The target is a VRR-NUC domain-containing protein from the Bacteroidota/Chlorobiota group, and the sequence used here may be just one domain of it. The site spans helices, a strand and neighbouring loop residues, mixing hydrophobic side chains with lysines and glutamates. The binder is an antibody Fv, made of a heavy chain (HC) and a light chain (LC) variable domain. Every structure and binding outcome here is a computational prediction, not an assay result.

Target sequence: MRESDIQRKILKYLESQGGYAVKVVVANRSGVPDILYCLDGEFWAFEVKSPKGKQSPLQAWNQEQIEKAGGKYFVICSIEEVKQILGEYAKRKGNLQPTPN

Starting Fv: VH: DVQLQESGPSLVKPSQTLSLTCSVTGDSITDRRWSWIRKFPGNRLEYMGFVDFSGDTVYNPSLKSRISITRDTSKNQYYLDLNSVTTEDTATYYCANRQLEYWGQGTLVTVSA VL: DIVLTQSPATLSVTPGNSVSLSCRASQSVSVFLHWYQQKSHESPRLLIKYAAVRESGIPSRFSGSGSGTDFTLSINSVETEDFGMYFCQQDDQRPYTFGGGTKLEIK

Structure prediction before any mutation:
Amino acid sequence: MRESDIQRKILKYLESQGGYAVKVVVANRSGVPDILYCLDGEFWAFEVKSPKGKQSPLQAWNQEQIEKAGGKYFVICSIEEVKQILGEYAKRKGNLQPTPN
Amino acid sequence: DVQLQESGPSLVKPSQTLSLTCSVTGDSITDRRWSWIRKFPGNRLEYMGFVDFSGDTVYNPSLKSRISITRDTSKNQYYLDLNSVTTEDTATYYCANRQLEYWGQGTLVTVSA
Amino acid sequence: DIVLTQSPATLSVTPGNSVSLSCRASQSVSVFLHWYQQKSHESPRLLIKYAAVRESGIPSRFSGSGSGTDFTLSINSVETEDFGMYFCQQDDQRPYTFGGGTKLEIK
């Protein structure tokens, strides 16, 4: 399966979970994560790589900046990993009171 | 595959600087962020800090004035210097990438007079 | 600093039985809680990342769950090679911290 097909499936899944997901096609800087996702007012980023792929220096720099700004950054290689992350997140949301910011 | 190996003295006297080397193979150290972790007697682990792609460092505040992490990209090595050690710095020291996916085998450093 | 409290400190189990190990964070770490195994004279080994994602090469008897402050590592049908120390670790907020560990030992 091509990476673009994996990303398309991930986008559809994320949208089904009630968040806002976009694929980054063009950005003003190199090495930005493949998918940006807004969930419950939080900034989430997904970097999609092959199972043996490694993060480039520019990708790692972008991860640092996103995390420093309060965003969450995930390096994943399959839609199944995304489903596991969101599945655990959904359990916390269902078991906790909404937290005021 | 990425492999890491710590090297350095196993015994350091109090007040001296503990200096360790991590040799990395299977990857260029410019491709990742690299960290030091230590495990005290009694199984307590501490994340000491890391060095990033540009050579910038992030340190655990508990160590801030004593710790230095540096690298030599030509040797594919990075280093730990811990100043003014005491017997409380006796621990097994590990190198690893920032995300703690790949670990060295660890090296025991004893601080004793 | 985020304190990770692991319980129990020691867990004695007969091989073939299942166990659950607890890790509680002093404040939310979202899903950024990871589990490590360390056997005697070995370095730590990543088992579970992002609370629930099994690392490549880890047997399916290991699973993780939880988000926020309350996390569990489950080992279904413990094998003799599973005895050793288990640590949770968070990298949601600096400084990154570890739990105090749970020793899994033969009953």
């Amino acid at each position: 399966m091509r990476e673009s097909d994996i990303q398309r499936k991930i986008l559809k899944y994320l949208e089904s979970q009630g968040g806002y997901a976009v694929k980054v096609v063009v950005a003003n800087r190199s090495g930005v994560p493949d998918i940006l996702y807004c969930l419950d007012g939080e900034f989430w980023a997904f970097e999609v790589k092959s199972p043996k792929g490694k993060q480039s220096p520019l990708q790692a720099w972008n991860q640092e900046q996103i995390e420093k700004a309060g965003g969450k950054y995930f390096v994943i290689c399959s839609i199944e990993e995304v489903k596991q992350i969101l599945g655990e997140y959904a359990k916390r949301k269902g078991n906790l009171q909404p937290t005021p910011n | 595959d990425v492999q890491l190996q710590e090297s350095g003295p196993s015994l350091v006297k109090p007040s001296q600087t503990l200096s360790l080397t991590c040799s990395v193979t299977g990857d260029s150290i410019t491709d990742r962020r690299w960290s030091w972790i230590r495990k005290f007697p009694g199984n307590r682990l501490e994340y000491m800090g890391f060095v990033d792609f540009s050579g910038d460092t992030v340190y655990n505040p508990s160590l801030k004035s004593r710790i230095s992490i540096t690298r030599d990209t030509s040797k594919n090595q990075y280093y730990l210097d811990l100043n003014s050690v005491t017997t409380e710095d006796t621990a097994t020291y590990y190198c690893a990438n920032r995300q703690l996916e790949y670990w060295g085998q660890g090296t025991l450093v004893t601080v004793s007079a | 600093d985020i304190v990770l409290t692991q319980s129990p400190a020691t867990l004695s189990v007969t091989p073939g039985n299942s166990v659950s190990l607890s890790c509680r964070a002093s404040q939310s770490v979202s899903v950024f809680l990871h589990w490590y195994q360390q056997k005697s004279h070995e370095s730590p080994r990543l088992l579970i990342k992002y609370a629930a994602v099994r690392e490549s090469g880890i047997p399916s008897r290991f699973s993780g769950s939880g988000s926020g402050t309350d996390f569990t590592l489950s080992i279904n049908s413990v094998e003799t090679e599973d005895f050793g120390m288990y640590f949770c670790q968070q990298d949601d907020q600096r400084p990154y911290t570890f739990g105090g560990g749970t020793k899994l030992e033969i009953k």

Residues are numbered sequentially along each chain, without an antibody numbering scheme. Each mutant is built on, and compared with, the best design so far, called the baseline.

LC V53R, in CDR-L2, is a far poorer predicted binder than the starting design. The valine rests against target E81 and Q84, while the arginine mutant cannot be placed on the target with confidence. A positive charge beside a glutamate looks attractive on paper, but this spot may lack room for such a long side chain.

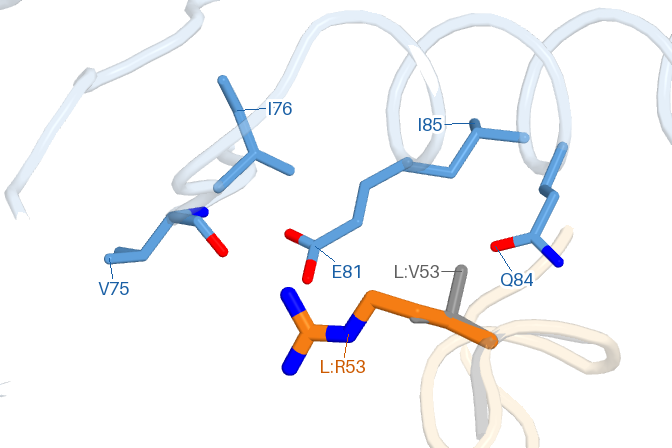
LC V53R laid onto the earlier design's pose, with the old side chain in gray, the new one in orange and target V75, I76, E81, Q84 and I85 in blue. These views use one predicted model apiece and draw its polar contacts as dashes; the text counts only contacts that most of the models share.

With LC F32W, in CDR-L1, computed binding goes down sharply. The phenylalanine lies against K72 and F74 on the target's strand, and with tryptophan no reliable binding arrangement emerges. Both side chains are aromatic, so the likely difficulty is fitting the larger double ring into the same space.

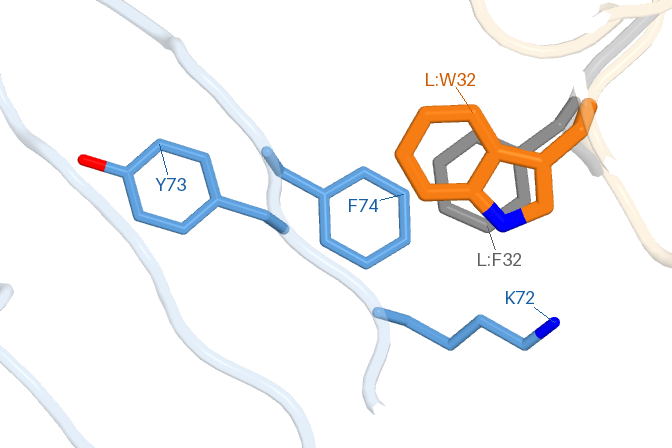
LC F32W beside target K72, Y73 and F74.

LC Y50F, in CDR-L2, is predicted to be neutral, and the baseline keeps its tyrosine. That tyrosine contacts target F74 and I85 and hydrogen bonds to the backbone of target V75. Phenylalanine, lacking the hydroxyl, keeps the packing and gives up the bond. Elsewhere, HC F53 trades target A60 for Q65, HC Q99 gains a hydrogen bond to target E67, HC D27 loses its salt bridge to target K54, and LC V31 leaves target F74. The hydroxyl seems dispensable, although these shifts could mask a cost.

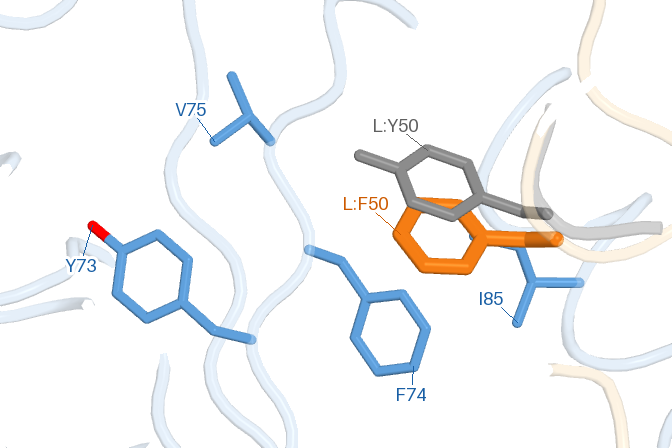
LC Y50F with target Y73, F74, V75 and I85.

The LC V53A mutant brings a large predicted loss. Alanine removes the branched carbons with which valine meets target E81 and Q84, and the Fv no longer settles into a convincing position. Since shrinking and lengthening both hurt, this position may need a close match in shape.

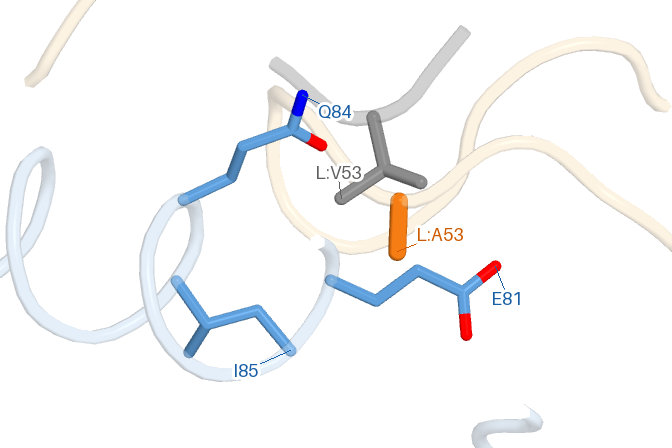
LC V53A next to target E81, Q84 and I85.

HC D31E, in CDR-H1, is a better predicted binder and becomes the baseline. Aspartate forms a salt bridge with target K54, and glutamate keeps it with a side chain one carbon longer. New hydrogen bonds appear from HC R33 to target Q63 and from LC S67 to the backbone of target E88. The extra reach may let the Fv sit more comfortably while preserving the charge pair.

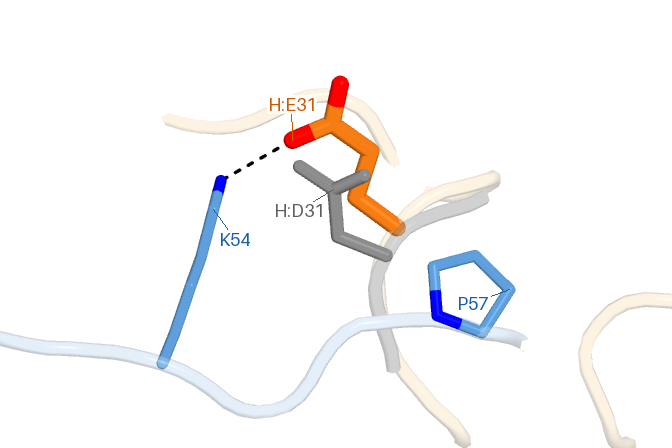
HC D31E with target K54 and P57.

Computed binding holds about level with HC F53A, in CDR-H2, and the mutation is not kept. The phenylalanine touches target P57 and A60, whereas alanine reaches only P57. HC R32 also moves away from target K54, ending both a packing contact and a close approach of positive charges. Relief of that repulsion might offset the lost packing, or the ring may simply contribute little here.

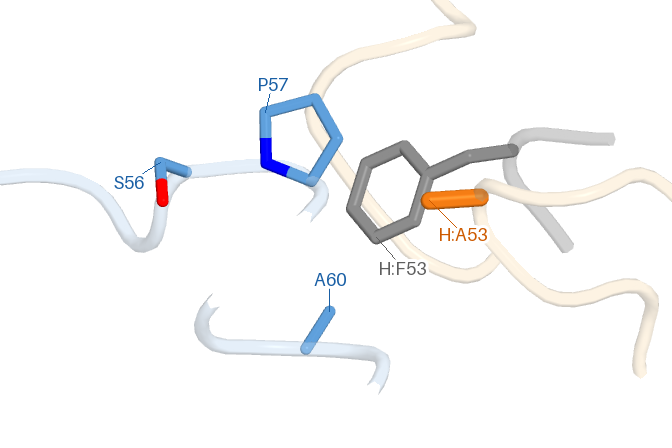
HC F53A near target S56, P57 and A60.

LC V53S is predicted to be strongly deleterious. In the current baseline the valine nestles against target E81 and I85, and with serine the complex is too uncertain to assign contacts. Serine is smaller and polar, so it probably cannot supply the snug hydrophobic surface that valine offers the target's isoleucine.

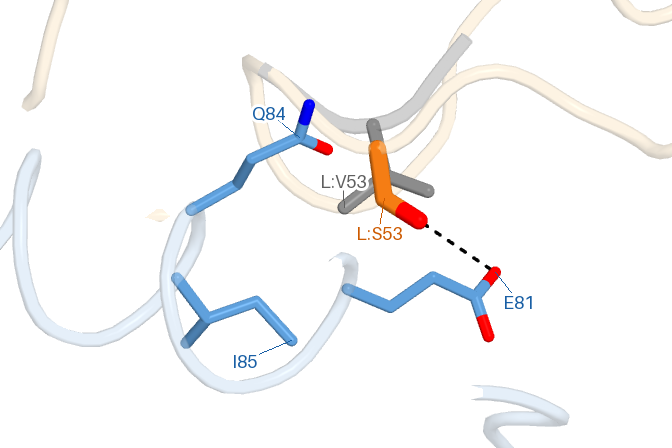
LC V53S alongside target E81, Q84 and I85.

The modelled interface improves with HC Y102W, in CDR-H3, and this mutation joins HC D31E in the baseline. The tyrosine has no consistent contact with the target, but tryptophan lies against target K54. A broad aromatic face suits lysine's long carbon chain and positive tip, which plausibly explains the gain.

The surrounding contacts rearrange too. HC R32 stops packing against target K54 and hydrogen bonds to the backbone of Q55, while HC R33 exchanges its hydrogen bond to target Q63 for a salt bridge with E67. The gain comes even though HC E31 loses its salt bridge to target K54 and HC D52 approaches the similarly charged target E64.

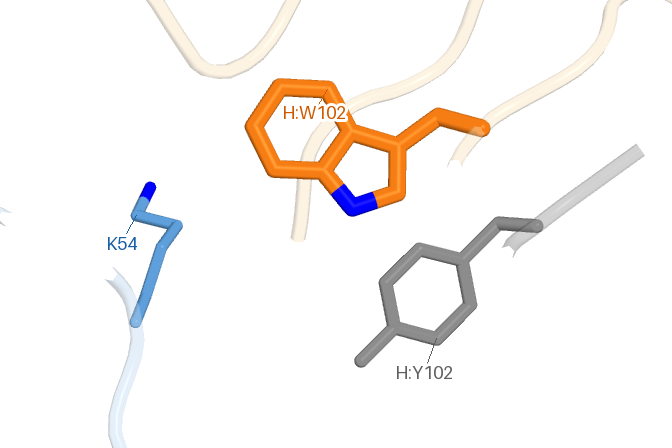
HC Y102W and target K54.

LC Y50D makes a much poorer predicted binder. Where tyrosine covers target F74 and I85 and bonds to the V75 backbone, aspartate leaves the Fv without a dependable placement. Removing the ring and setting a charge against hydrophobic side chains are both likely to be costly.

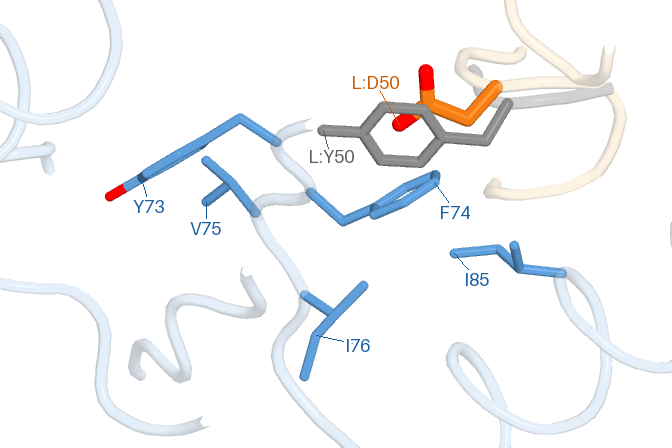
LC Y50D laid onto the earlier design's pose, with target Y73, F74, V75, I76 and I85.

For LC V53I, the result is a large predicted loss. Isoleucine retains valine's contacts with target E81 and I85 and adds Q84, so the contacts do not explain the drop. Together with the arginine, alanine and serine mutants, it suggests a position so sensitive to shape that even one extra carbon is unwelcome.

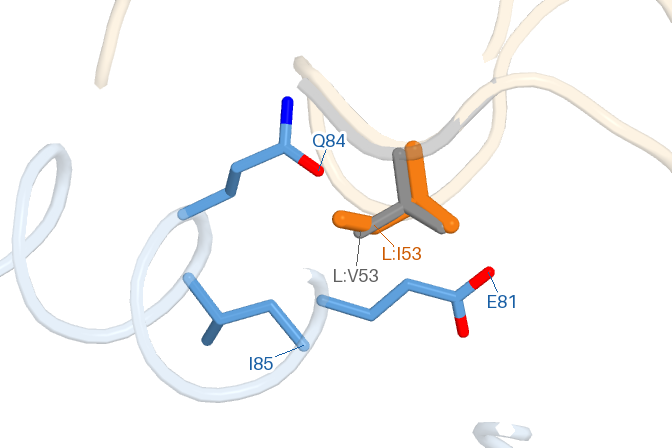
LC V53I with target E81, Q84 and I85.

Computed binding falls steeply with LC F32H. Histidine touches target K72 and F74 just as phenylalanine does, and the contact that disappears is elsewhere, a hydrogen bond from the HC F53 backbone to target E64. The smaller, more polar ring may be a weaker partner for the same neighbours. With tryptophan also disfavored, both the size and the hydrophobicity of phenylalanine appear to matter.

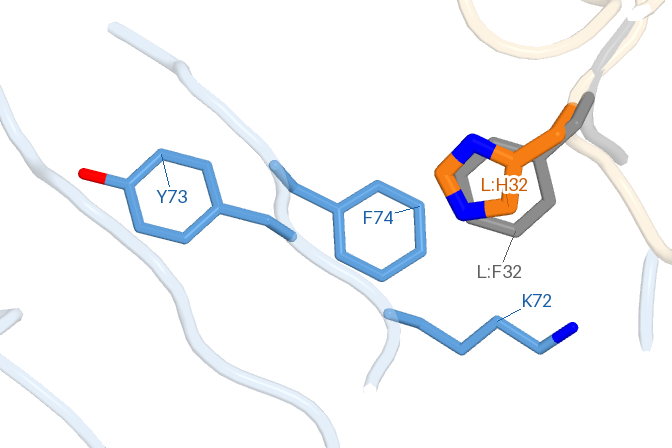
LC F32H next to target K72, Y73 and F74.

Combining HC R33L with HC D52Q makes the modelled interface deteriorate badly. In the baseline, both residues touch target E64, with HC R33 also forming a salt bridge to target E67 and HC D52 bringing its negative charge close to that of E64. The double mutant yields no trustworthy complex. Losing the arginine beside an acidic helix may outweigh any relief from neutralizing the aspartate, but the two effects cannot be separated.

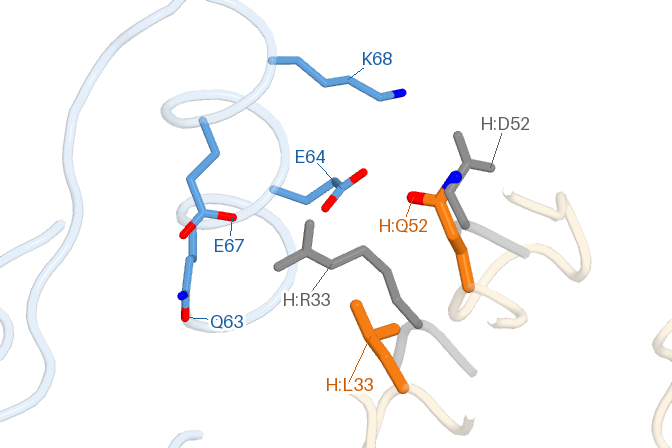
HC R33L and HC D52Q with target Q63, E64, E67 and K68.

LC Y50A is predicted to be highly deleterious. Alanine lacks both the ring that meets target F74 and I85 and the hydroxyl that can bond to the V75 backbone, and the Fv's position becomes uncertain. No charge is introduced this time, and phenylalanine was tolerated earlier, so the ring looks like the essential part.

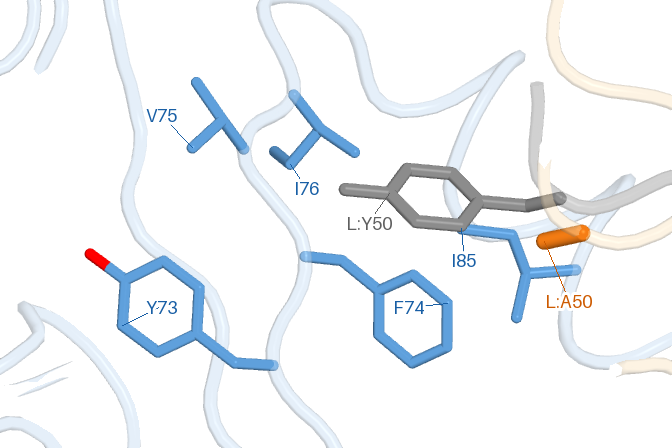
LC Y50A among target Y73, F74, V75, I76 and I85.

The mutant carrying HC F53Y and LC Y50L is a far poorer predicted binder. In this baseline HC F53 sits against target A60, W61 and E64, with a hydrogen bond from its backbone to E64, while LC Y50 holds its place at target F74, V75 and I85. No clear binding mode survives the pair of mutations. Leucine being an inadequate substitute for a flat ring would fit the other LC Y50 mutants, though the new HC hydroxyl could also be responsible.

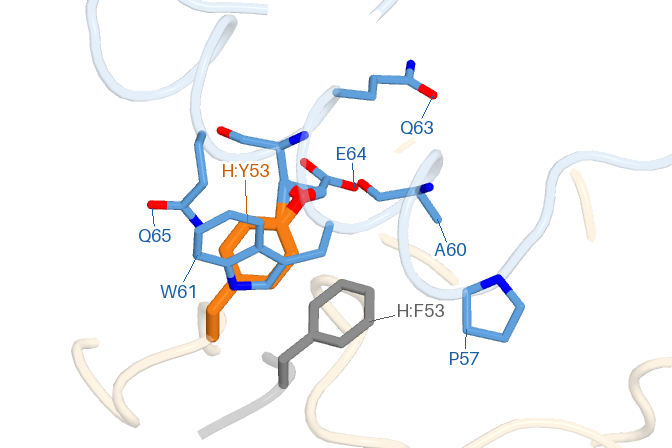
HC F53Y with target P57, A60, W61, Q63, E64 and Q65.

HC D27N, in CDR-H1, leaves computed binding essentially unchanged, so aspartate stays in the baseline. Its salt bridge with target K54 gives way to a glancing contact from the neutral asparagine. That charge pair seems to be worth little, as is often the case when water can compete for both partners.

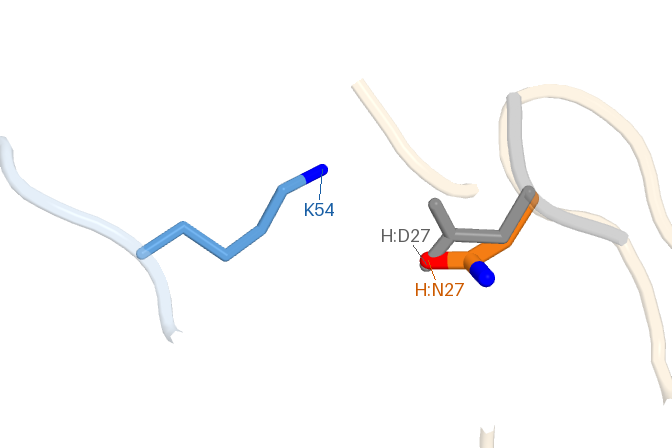
HC D27N beside target K54.

Pairing HC R32F with LC F32R produces a large predicted loss. On the HC, arginine's hydrogen bond to the target Q55 backbone and its unfavorable closeness to K54 give way to phenylalanine resting against K54. On the LC, phenylalanine's packing with target K72 and F74 is replaced by an arginine salt bridge to E67 and a hydrogen bond to the Y73 backbone. HC R33 meanwhile switches its salt bridge from target E67 to E64, touches A60 and hydrogen bonds to Q63, and HC D52 withdraws from target E64.

Many of these changes look favorable individually. Loss of the LC ring is a reasonable suspect given the other mutants at that position, but neither mutation is tested alone.

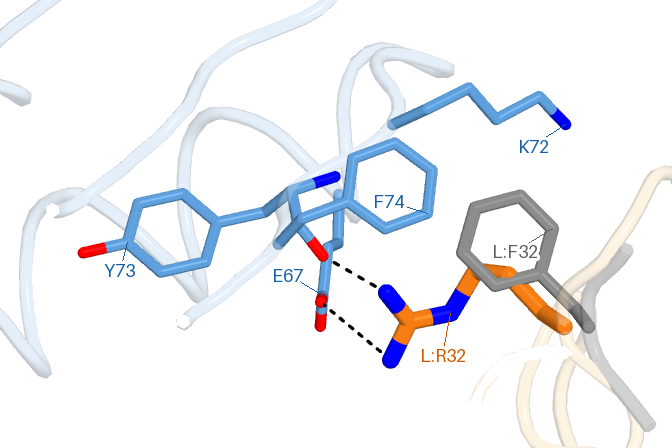
LC F32R with target E67, K72, Y73 and F74.

HC I29V together with HC E31N, both in CDR-H1, is predicted to be beneficial, and both enter the baseline. Neither isoleucine nor valine at HC 29 makes a lasting target contact, and asparagine at HC 31 leans on target P57 as the glutamate did. HC D27 also loses its salt bridge to target K54. These contacts do not account for the gain. A subtle change in loop shape is possible, and neither mutation can be credited separately.

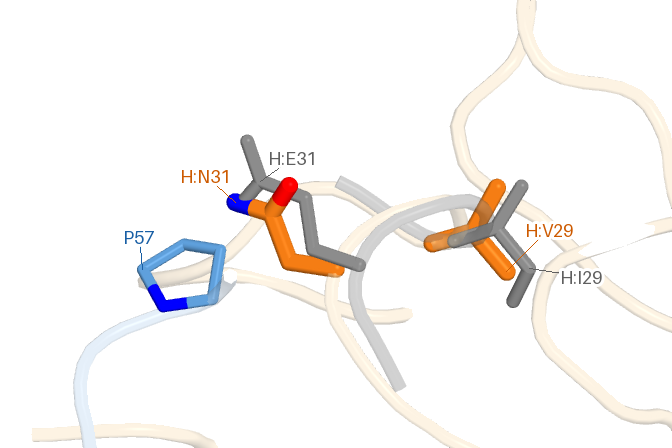
HC I29V and HC E31N with target P57.

That mutant is the best design overall, and a far better predicted binder than the starting Fv. It carries HC I29V, HC D31N (by way of glutamate) and HC Y102W, with the LC unchanged.

Final Fv: VH: DVQLQESGPSLVKPSQTLSLTCSVTGDSVTNRRWSWIRKFPGNRLEYMGFVDFSGDTVYNPSLKSRISITRDTSKNQYYLDLNSVTTEDTATYYCANRQLEWWGQGTLVTVSA VL: DIVLTQSPATLSVTPGNSVSLSCRASQSVSVFLHWYQQKSHESPRLLIKYAAVRESGIPSRFSGSGSGTDFTLSINSVETEDFGMYFCQQDDQRPYTFGGGTKLEIK

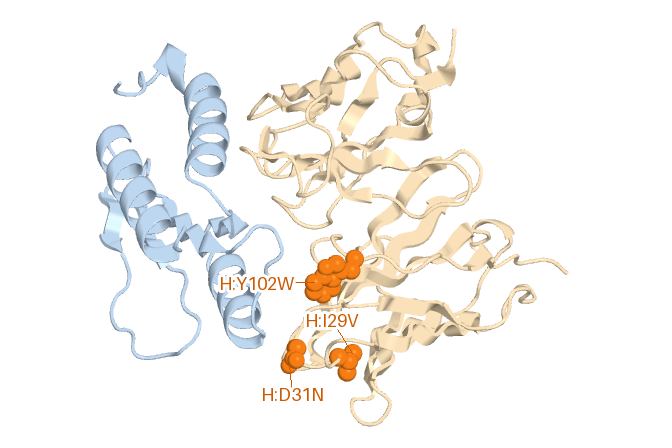
The whole final complex, with the target in pale blue, the binder in pale orange and the side chains that differ from the start as orange spheres.

The predictions favor a binder that fits closely over the target's strand and the adjacent helix, around F74 and I85. That means phenylalanine at LC 32 against target K72 and F74, an aromatic ring at LC 50 against target F74 and I85, and valine at LC 53 against target E81 and I85. Either tyrosine or phenylalanine serves at LC 50. Around this core, the final model has LC V31 against target F74 and Y89, LC D92 paired with target K72, and framework hydrogen bonds from LC K49 to target V75 and from LC G66 and S67 to target E88, although no mutant tests those positions.

On the HC side, the predictions favor tryptophan at 102 against target K54, and valine at 29 combined with asparagine at 31. Arginine at HC 33, facing target E64 and E67, looks worth keeping, though the evidence comes from a double mutant. Salt bridges to target K54 appear optional, as does the HC F53 ring in the baseline where it is removed.

The changes to avoid are removing the LC 50 ring and altering the size or polarity of LC 32 or LC 53, where even conservative substitutions bring large predicted losses. Against this target, computed binding does best when that LC packing is preserved and the HC loops near target K54 and P57 are tuned around it.